Recognition of a DinB family protein by a nanobody

The surface covered by this nanobody (VHH) is a patch of helices and adjoining loops on a DinB family protein from Stenotrophomonas. The helices present aromatic, aliphatic and acidic side chains, while the loops offer a lysine, a phenylalanine and exposed backbone.

Target sequence: MNDLVELMRHKRWIDGSYLELATSATLEGKPELQRELLYWLNHIHIVDQIFYCHLIGKAHGFSSTVSDEVPEANDLRECMLDLDESLIALSEQLNSHAAAASISFRFTDGADGRMTRSQMLLHLSTHGLYHLAVSGAHLTKKGIAIPPMLLTTML

Starting nanobody: EVQLVESGGGLVQPGGSLRLSCTTSTSISRIFLMGWYRQAPGKQRELVASIFRSGFANYADSMKGRFTISRDNARNTVFLEMNNLTTEDTAVYYCNAFTLGTRTKPQDYWGQGTQVTVSS

Every structure and binding outcome here comes from computation, not experiment. Residues are numbered sequentially along each chain, without an antibody numbering scheme. Each mutant is made from the best design so far, called the parent, and compared with it.

Mutant 1. F52L/S54R/N58L alters the binder's CDR2. In the parent, F52 lies against target Q49, C53, H60 and F62; S54 hydrogen-bonds to target Q49 and touches C79; and N58 rests on target G61 and F62, bonding to the latter's backbone. The mutant's complex with the target is likely looser than the parent's. No reliable pose emerges, and the loss cannot be assigned to any one edit.

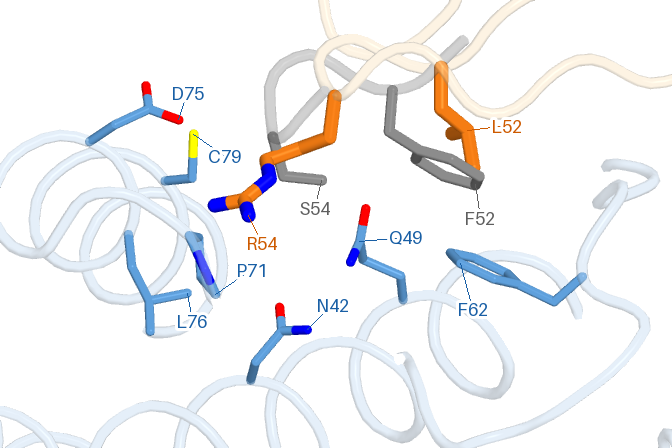
Binder edits S54R and F52L near target Q49, F62 and C79, with old side chains gray, new ones orange and target residues blue. Only one of the repeated predictions is pictured each time, with dashes for its possible hydrogen bonds; the text counts only contacts that most of the models share.

Mutant 2. F32D places a carboxylate in CDR1, where the phenylalanine sits against target Q49, Y52 and L83. Its predicted effect on binding is an impairment. The mutant cannot be placed on the target with confidence. A plausible reason is that aspartate gives up the ring's packing and is costly to strip of water.

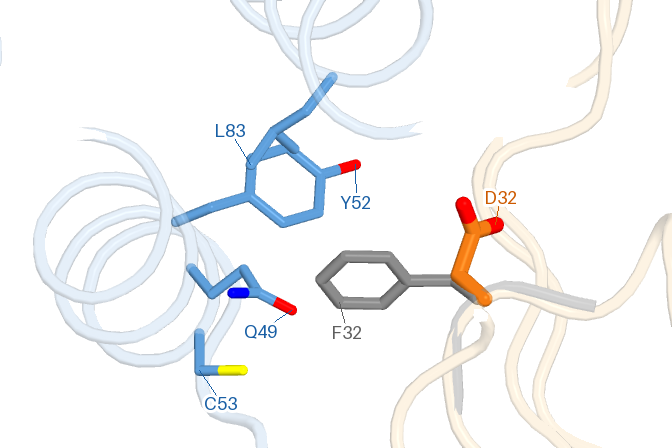
F32D laid onto the parent's pose, beside target Q49, Y52, C53 and L83.

Mutant 3. P106F replaces a CDR3 proline that leans on target I56. The edit may render the binder less potent than the parent at binding the target. Its new contacts are uncertain. Proline restricts the backbone, so the exchange may disturb the loop's shape as well as adding bulk.

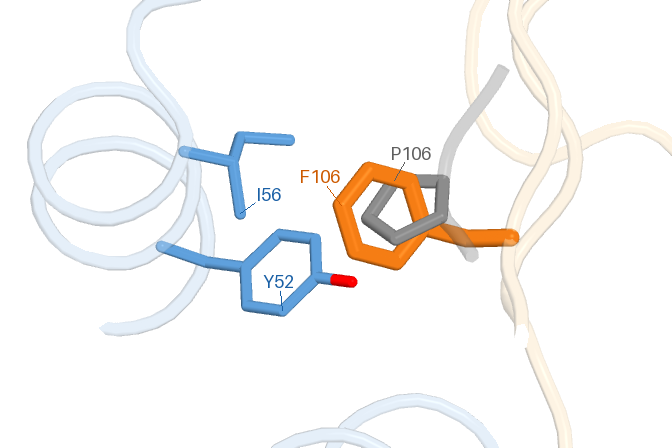
P106F beside target Y52 and I56.

Mutant 4. F32N substitutes a neutral amide for the CDR1 ring that meets target Q49, Y52 and L83. The binder with F32N is predicted to underperform the parent, and modelling finds no convincing arrangement for it. Since asparagine and aspartate both lose, charge alone is an unlikely explanation; the missing nonpolar surface is common to both.

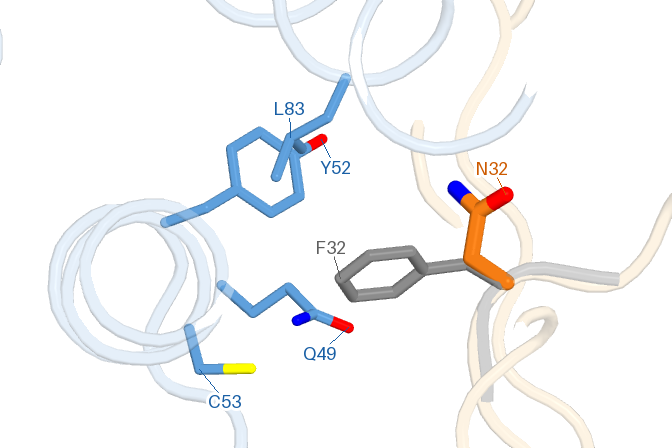
F32N superimposed on the parent's pose, with target Q49, Y52, C53 and L83.

Mutant 5. R53M removes a CDR2 arginine that forms salt bridges with target E78 and D82 and lies against C79. When it is introduced into the parent, predicted binding declines. The bound geometry is unresolved. Methionine keeps much of arginine's reach but cannot pair with carboxylates, which suggests that this acidic helix favors a positive partner.

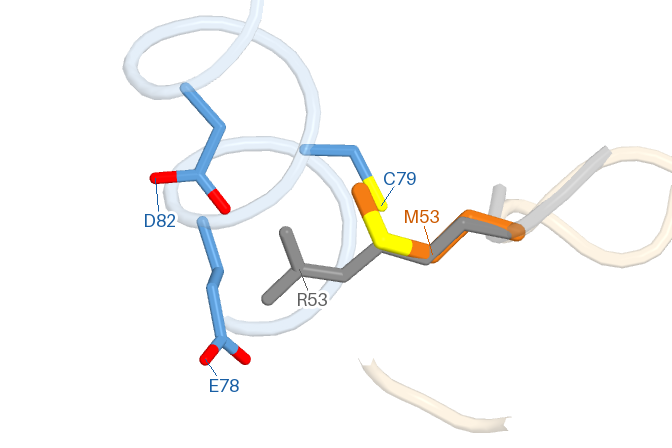
R53M opposite target E78, C79 and D82.

Mutant 6. F98Y adds a hydroxyl to the CDR3 ring that rests on target I56 and K58. If it is applied, binding is expected to stay about flat, and the edit is not kept. The tyrosine retains those contacts and also touches and hydrogen-bonds to target Y52. Elsewhere, binder N58 gains a bond to the target H60 backbone, and binder T102 leaves target S86. The new hydrogen bonds may do little more than replace bonds to water.

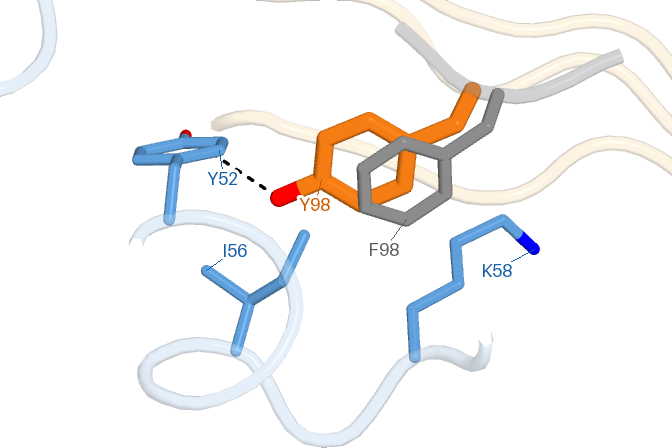
F98Y among target Y52, I56 and K58.

Mutant 7. F32M puts a flexible, nonpolar chain in place of the ring that contacts target Q49, Y52 and L83. The resulting complex is likely looser than the parent's, and its structure remains in doubt. Taken with the aspartate and asparagine mutants, this suggests that the site favors the size and flat shape of phenylalanine, beyond simple hydrophobicity.

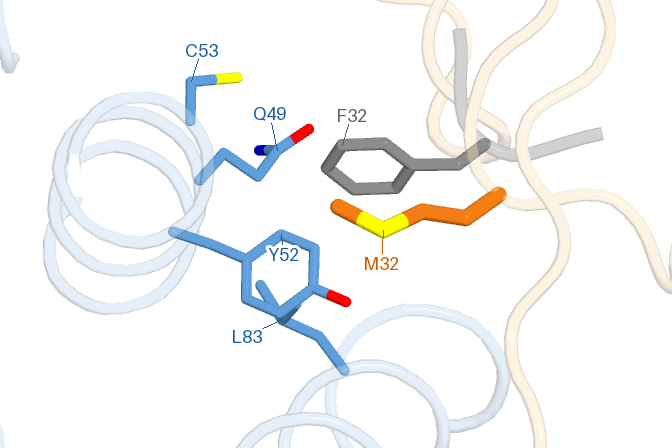
F32M with target Q49, Y52, C53 and L83.

Mutant 8. D108A deletes the CDR3 carboxylate that forms a salt bridge with target K58. The computed verdict is a probable impairment of binding. No trustworthy pose is available, but alanine cannot balance the lysine's charge, so the lost ion pair is the simplest explanation.

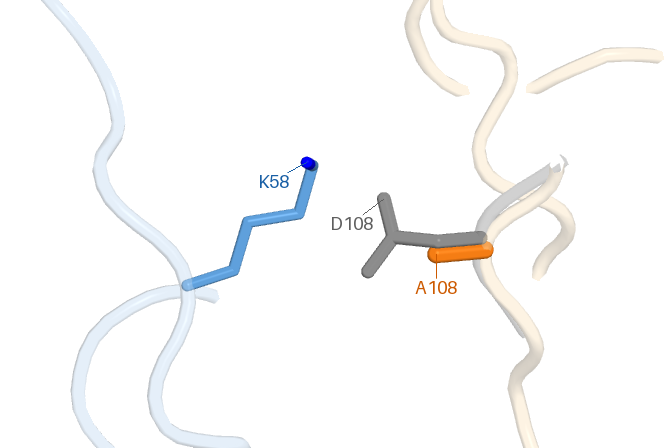
D108A next to target K58.

Mutant 9. F56N exchanges a CDR2 ring, in contact with target F62 and S67, for a small amide. The edit may render the binder far more potent than the parent at binding the target, and this mutant becomes the parent. The asparagine still touches target F62. Binder N58 gains a hydrogen bond to the target H60 backbone, while binder T102 and P106 lose their packing against target S86 and I56, respectively. A smaller, polar residue may let CDR2 settle better against the target loop, although these shifts hardly explain so large a gain.

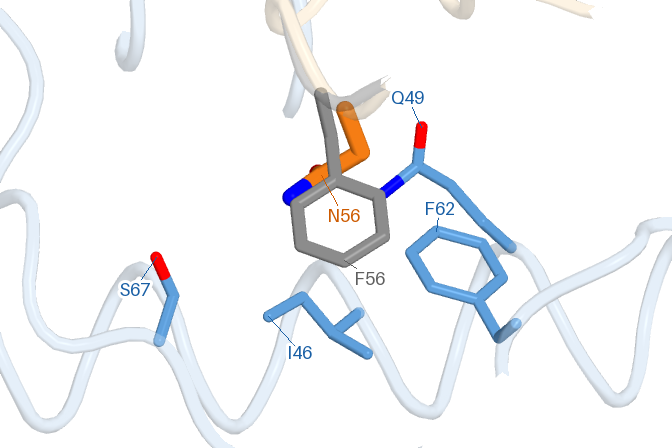
F56N near target I46, Q49, F62 and S67.

Mutant 10. S54Q/F98Y/L100R spans CDR2 and CDR3. In the parent, S54 hydrogen-bonds to target Q49, F98 meets target I56 and K58, and L100 nestles among target Y52, D82, L83 and S86. The mutant is predicted to underperform the parent by a wide margin, with no dependable pose. F98Y alone is neutral in an earlier parent, so suspicion falls on the other edits. Arginine may fit the leucine's partly nonpolar seat poorly, but its effect is not isolated.

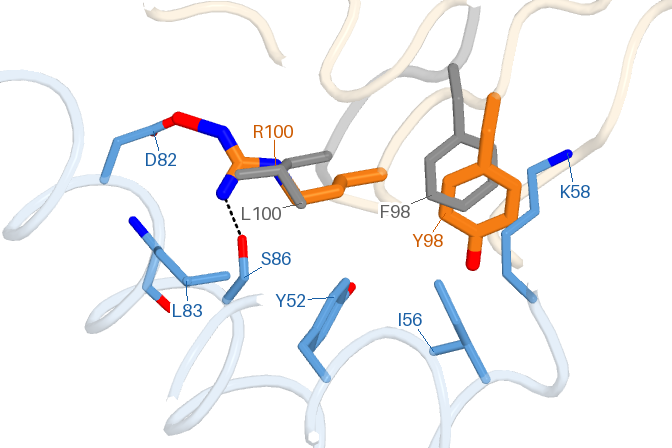
L100R and F98Y with target Y52, I56, K58, D82, L83 and S86.

Mutant 11. R53S shortens the side chain that runs along target E78 and C79 and pairs with the charges of E78 and D82. When it is introduced, modelled binding declines. The serine only grazes target C79, and new packing of binder N58 on target F62 and binder P106 on target I56 does not compensate. Serine and methionine differ in size and polarity yet both lose, pointing to the salt bridges as arginine's likely contribution.

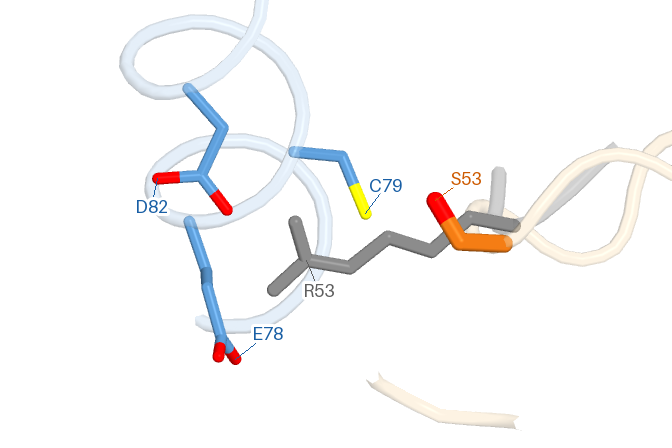
R53S facing target E78, C79 and D82.

Mutant 12. P106L replaces a proline that, in this parent, only brushes target Y52 and I56. If it is applied, binding is expected to go down. The leucine finds no lasting contact. Binder Q107 gains a hydrogen bond to target Y52, but binder N58 loses its bond to the target H60 backbone and binder T102 leaves target E85. As with P106F, the result suggests that proline serves mainly to shape CDR3.

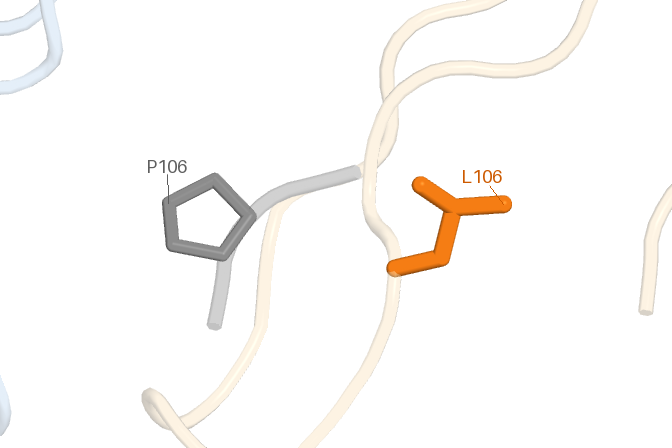
P106L with the parent laid onto the mutant's pose and no target residue near enough to draw.

Mutant 13. L33M trades a branched CDR1 side chain, which lies against target K58, for a longer, unbranched one. The complex is likely much tighter than the parent's, and the edit is carried forward. Methionine keeps the lysine contact, while binder L47, N58 and P106 gain packing on target A59, F62 and I56, respectively. Hydrogen bonds from binder S54 to target Q49 and from binder N58 to the target H60 backbone disappear. The flexible chain may allow a closer fit around the lysine's loop that outweighs these losses.

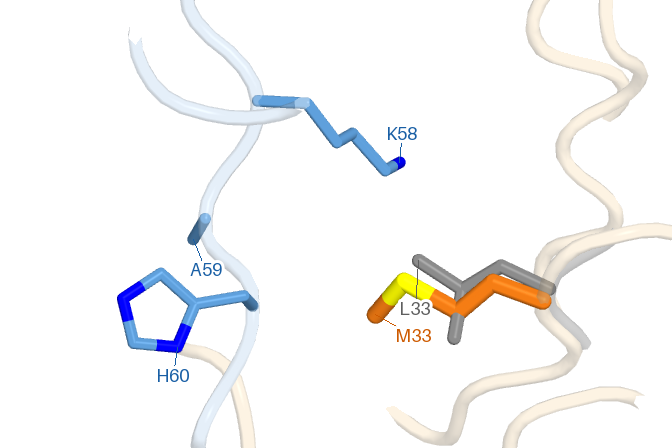
L33M alongside target K58, A59 and H60.

Mutant 14. S54M enlarges a CDR2 serine that now rests against target C79. The prediction for binding is a severe impairment. Methionine reaches target P71 and L76 as well as C79, but binder Y37 and N96 lose their hydrogen bonds to target K58, and binder L47 leaves target A59. The added bulk may shift the nanobody, gaining local packing at the expense of its hold on the lysine's loop.

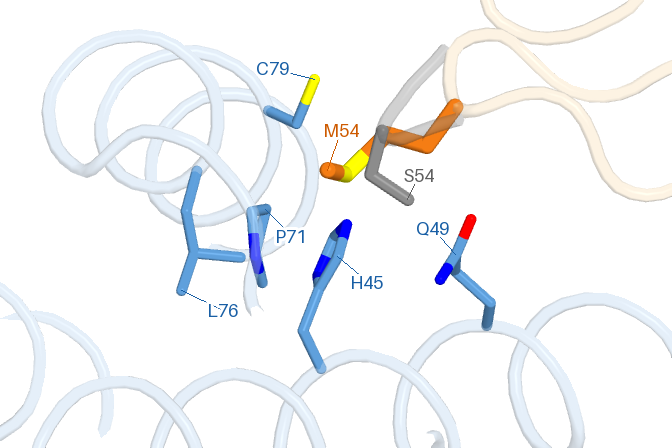
S54M near target H45, Q49, P71, L76 and C79.

Mutant 15. S54E/L100D/D108H changes the serine beside target C79, the leucine among target Y52, D82, L83 and S86, and the aspartate paired with target K58. Together these edits may render the binder far less potent at binding the target. The model settles on no clear placement. Adding carboxylates near an acidic helix and removing the lysine's partner could each be harmful, but their effects cannot be separated.

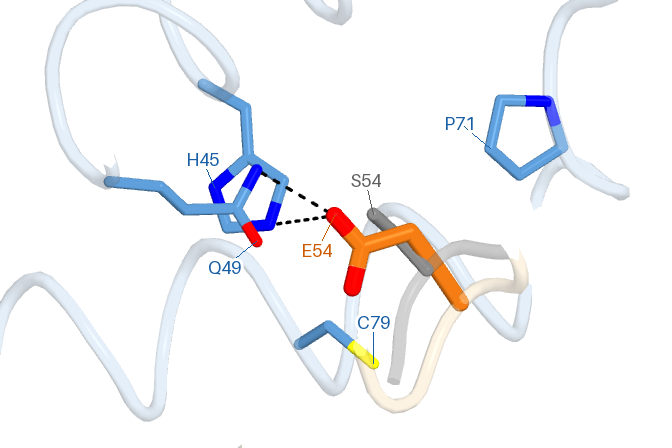
S54E with target H45, Q49, P71 and C79.

Mutant 16. F52L/S54M/A57I alters CDR2, where F52 contacts target Q49, C53, H60 and F62, S54 touches target C79, and A57 has no stable contact. The mutant is predicted to outbind the parent and takes its place. Binder L52 keeps only target F62, binder M54 reaches target P71, L76 and C79, and binder I57 skims target G61. Binder F32 trades target L83 for C53, and binder N56 bonds to the target H60 backbone. Binder Y37 loses its bond to target K58, and binder L47 leaves target A59. Because S54M alone is strongly harmful in the same parent, its effect evidently depends on its neighbors. The smaller leucine may make room for methionine, though a role for A57I cannot be excluded.

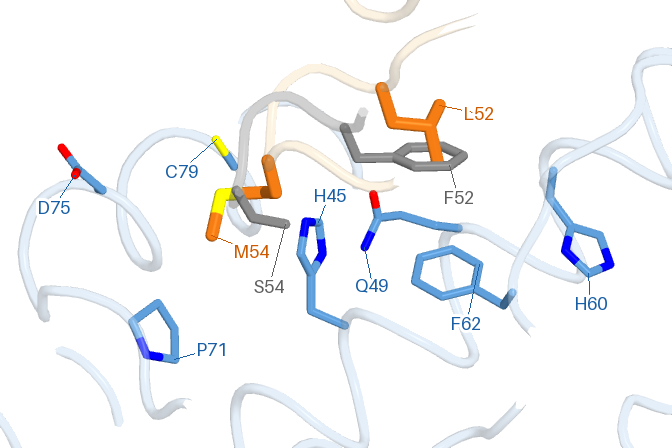
S54M and F52L near target Q49, H60, F62, P71 and C79.

The best design overall carries L33M/F52L/S54M/F56N/A57I. It is predicted to bind far better than the starting nanobody, and its interface is modelled with confidence.

Final sequence: EVQLVESGGGLVQPGGSLRLSCTTSTSISRIFMMGWYRQAPGKQRELVASILRMGNINYADSMKGRFTISRDNARNTVFLEMNNLTTEDTAVYYCNAFTLGTRTKPQDYWGQGTQVTVSS

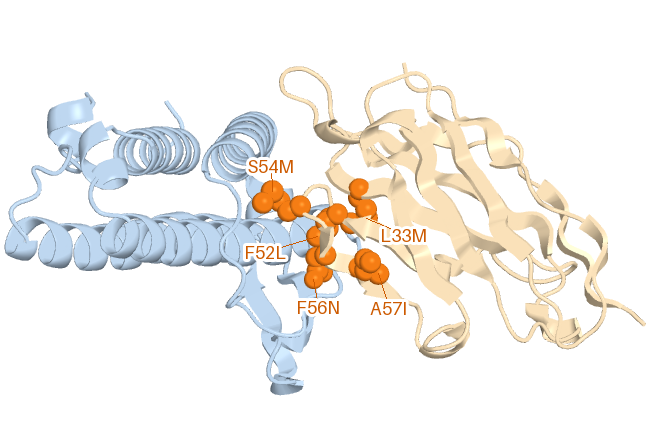
The whole final complex, with the target pale blue, the binder pale orange and side chains that differ from the start as orange spheres.

The predictions favor a binder that complements the target's charges and packs between them. Binder R53 pairs with target E78 and D82, joined at D82 by binder R30 in the final model. Target K58 is met by the acidic binder D108 and the nonpolar M33 and F98, where tyrosine at 98 adds no clear benefit. Against the helices, the favored binder keeps phenylalanine at 32 and leucine at 100, although the leucine is never tested alone. Beside target F62, asparagine is preferred to phenylalanine at binder position 56.

The predictions disfavor neutralizing binder R53 or D108, replacing the F32 ring with a polar or flexible chain, and exchanging P106 for a bulky hydrophobic residue. Enlarging binder position 54 calls for care: methionine there is favored only in company with F52L/A57I, so added contacts at one position must be weighed against the fit of the whole interface.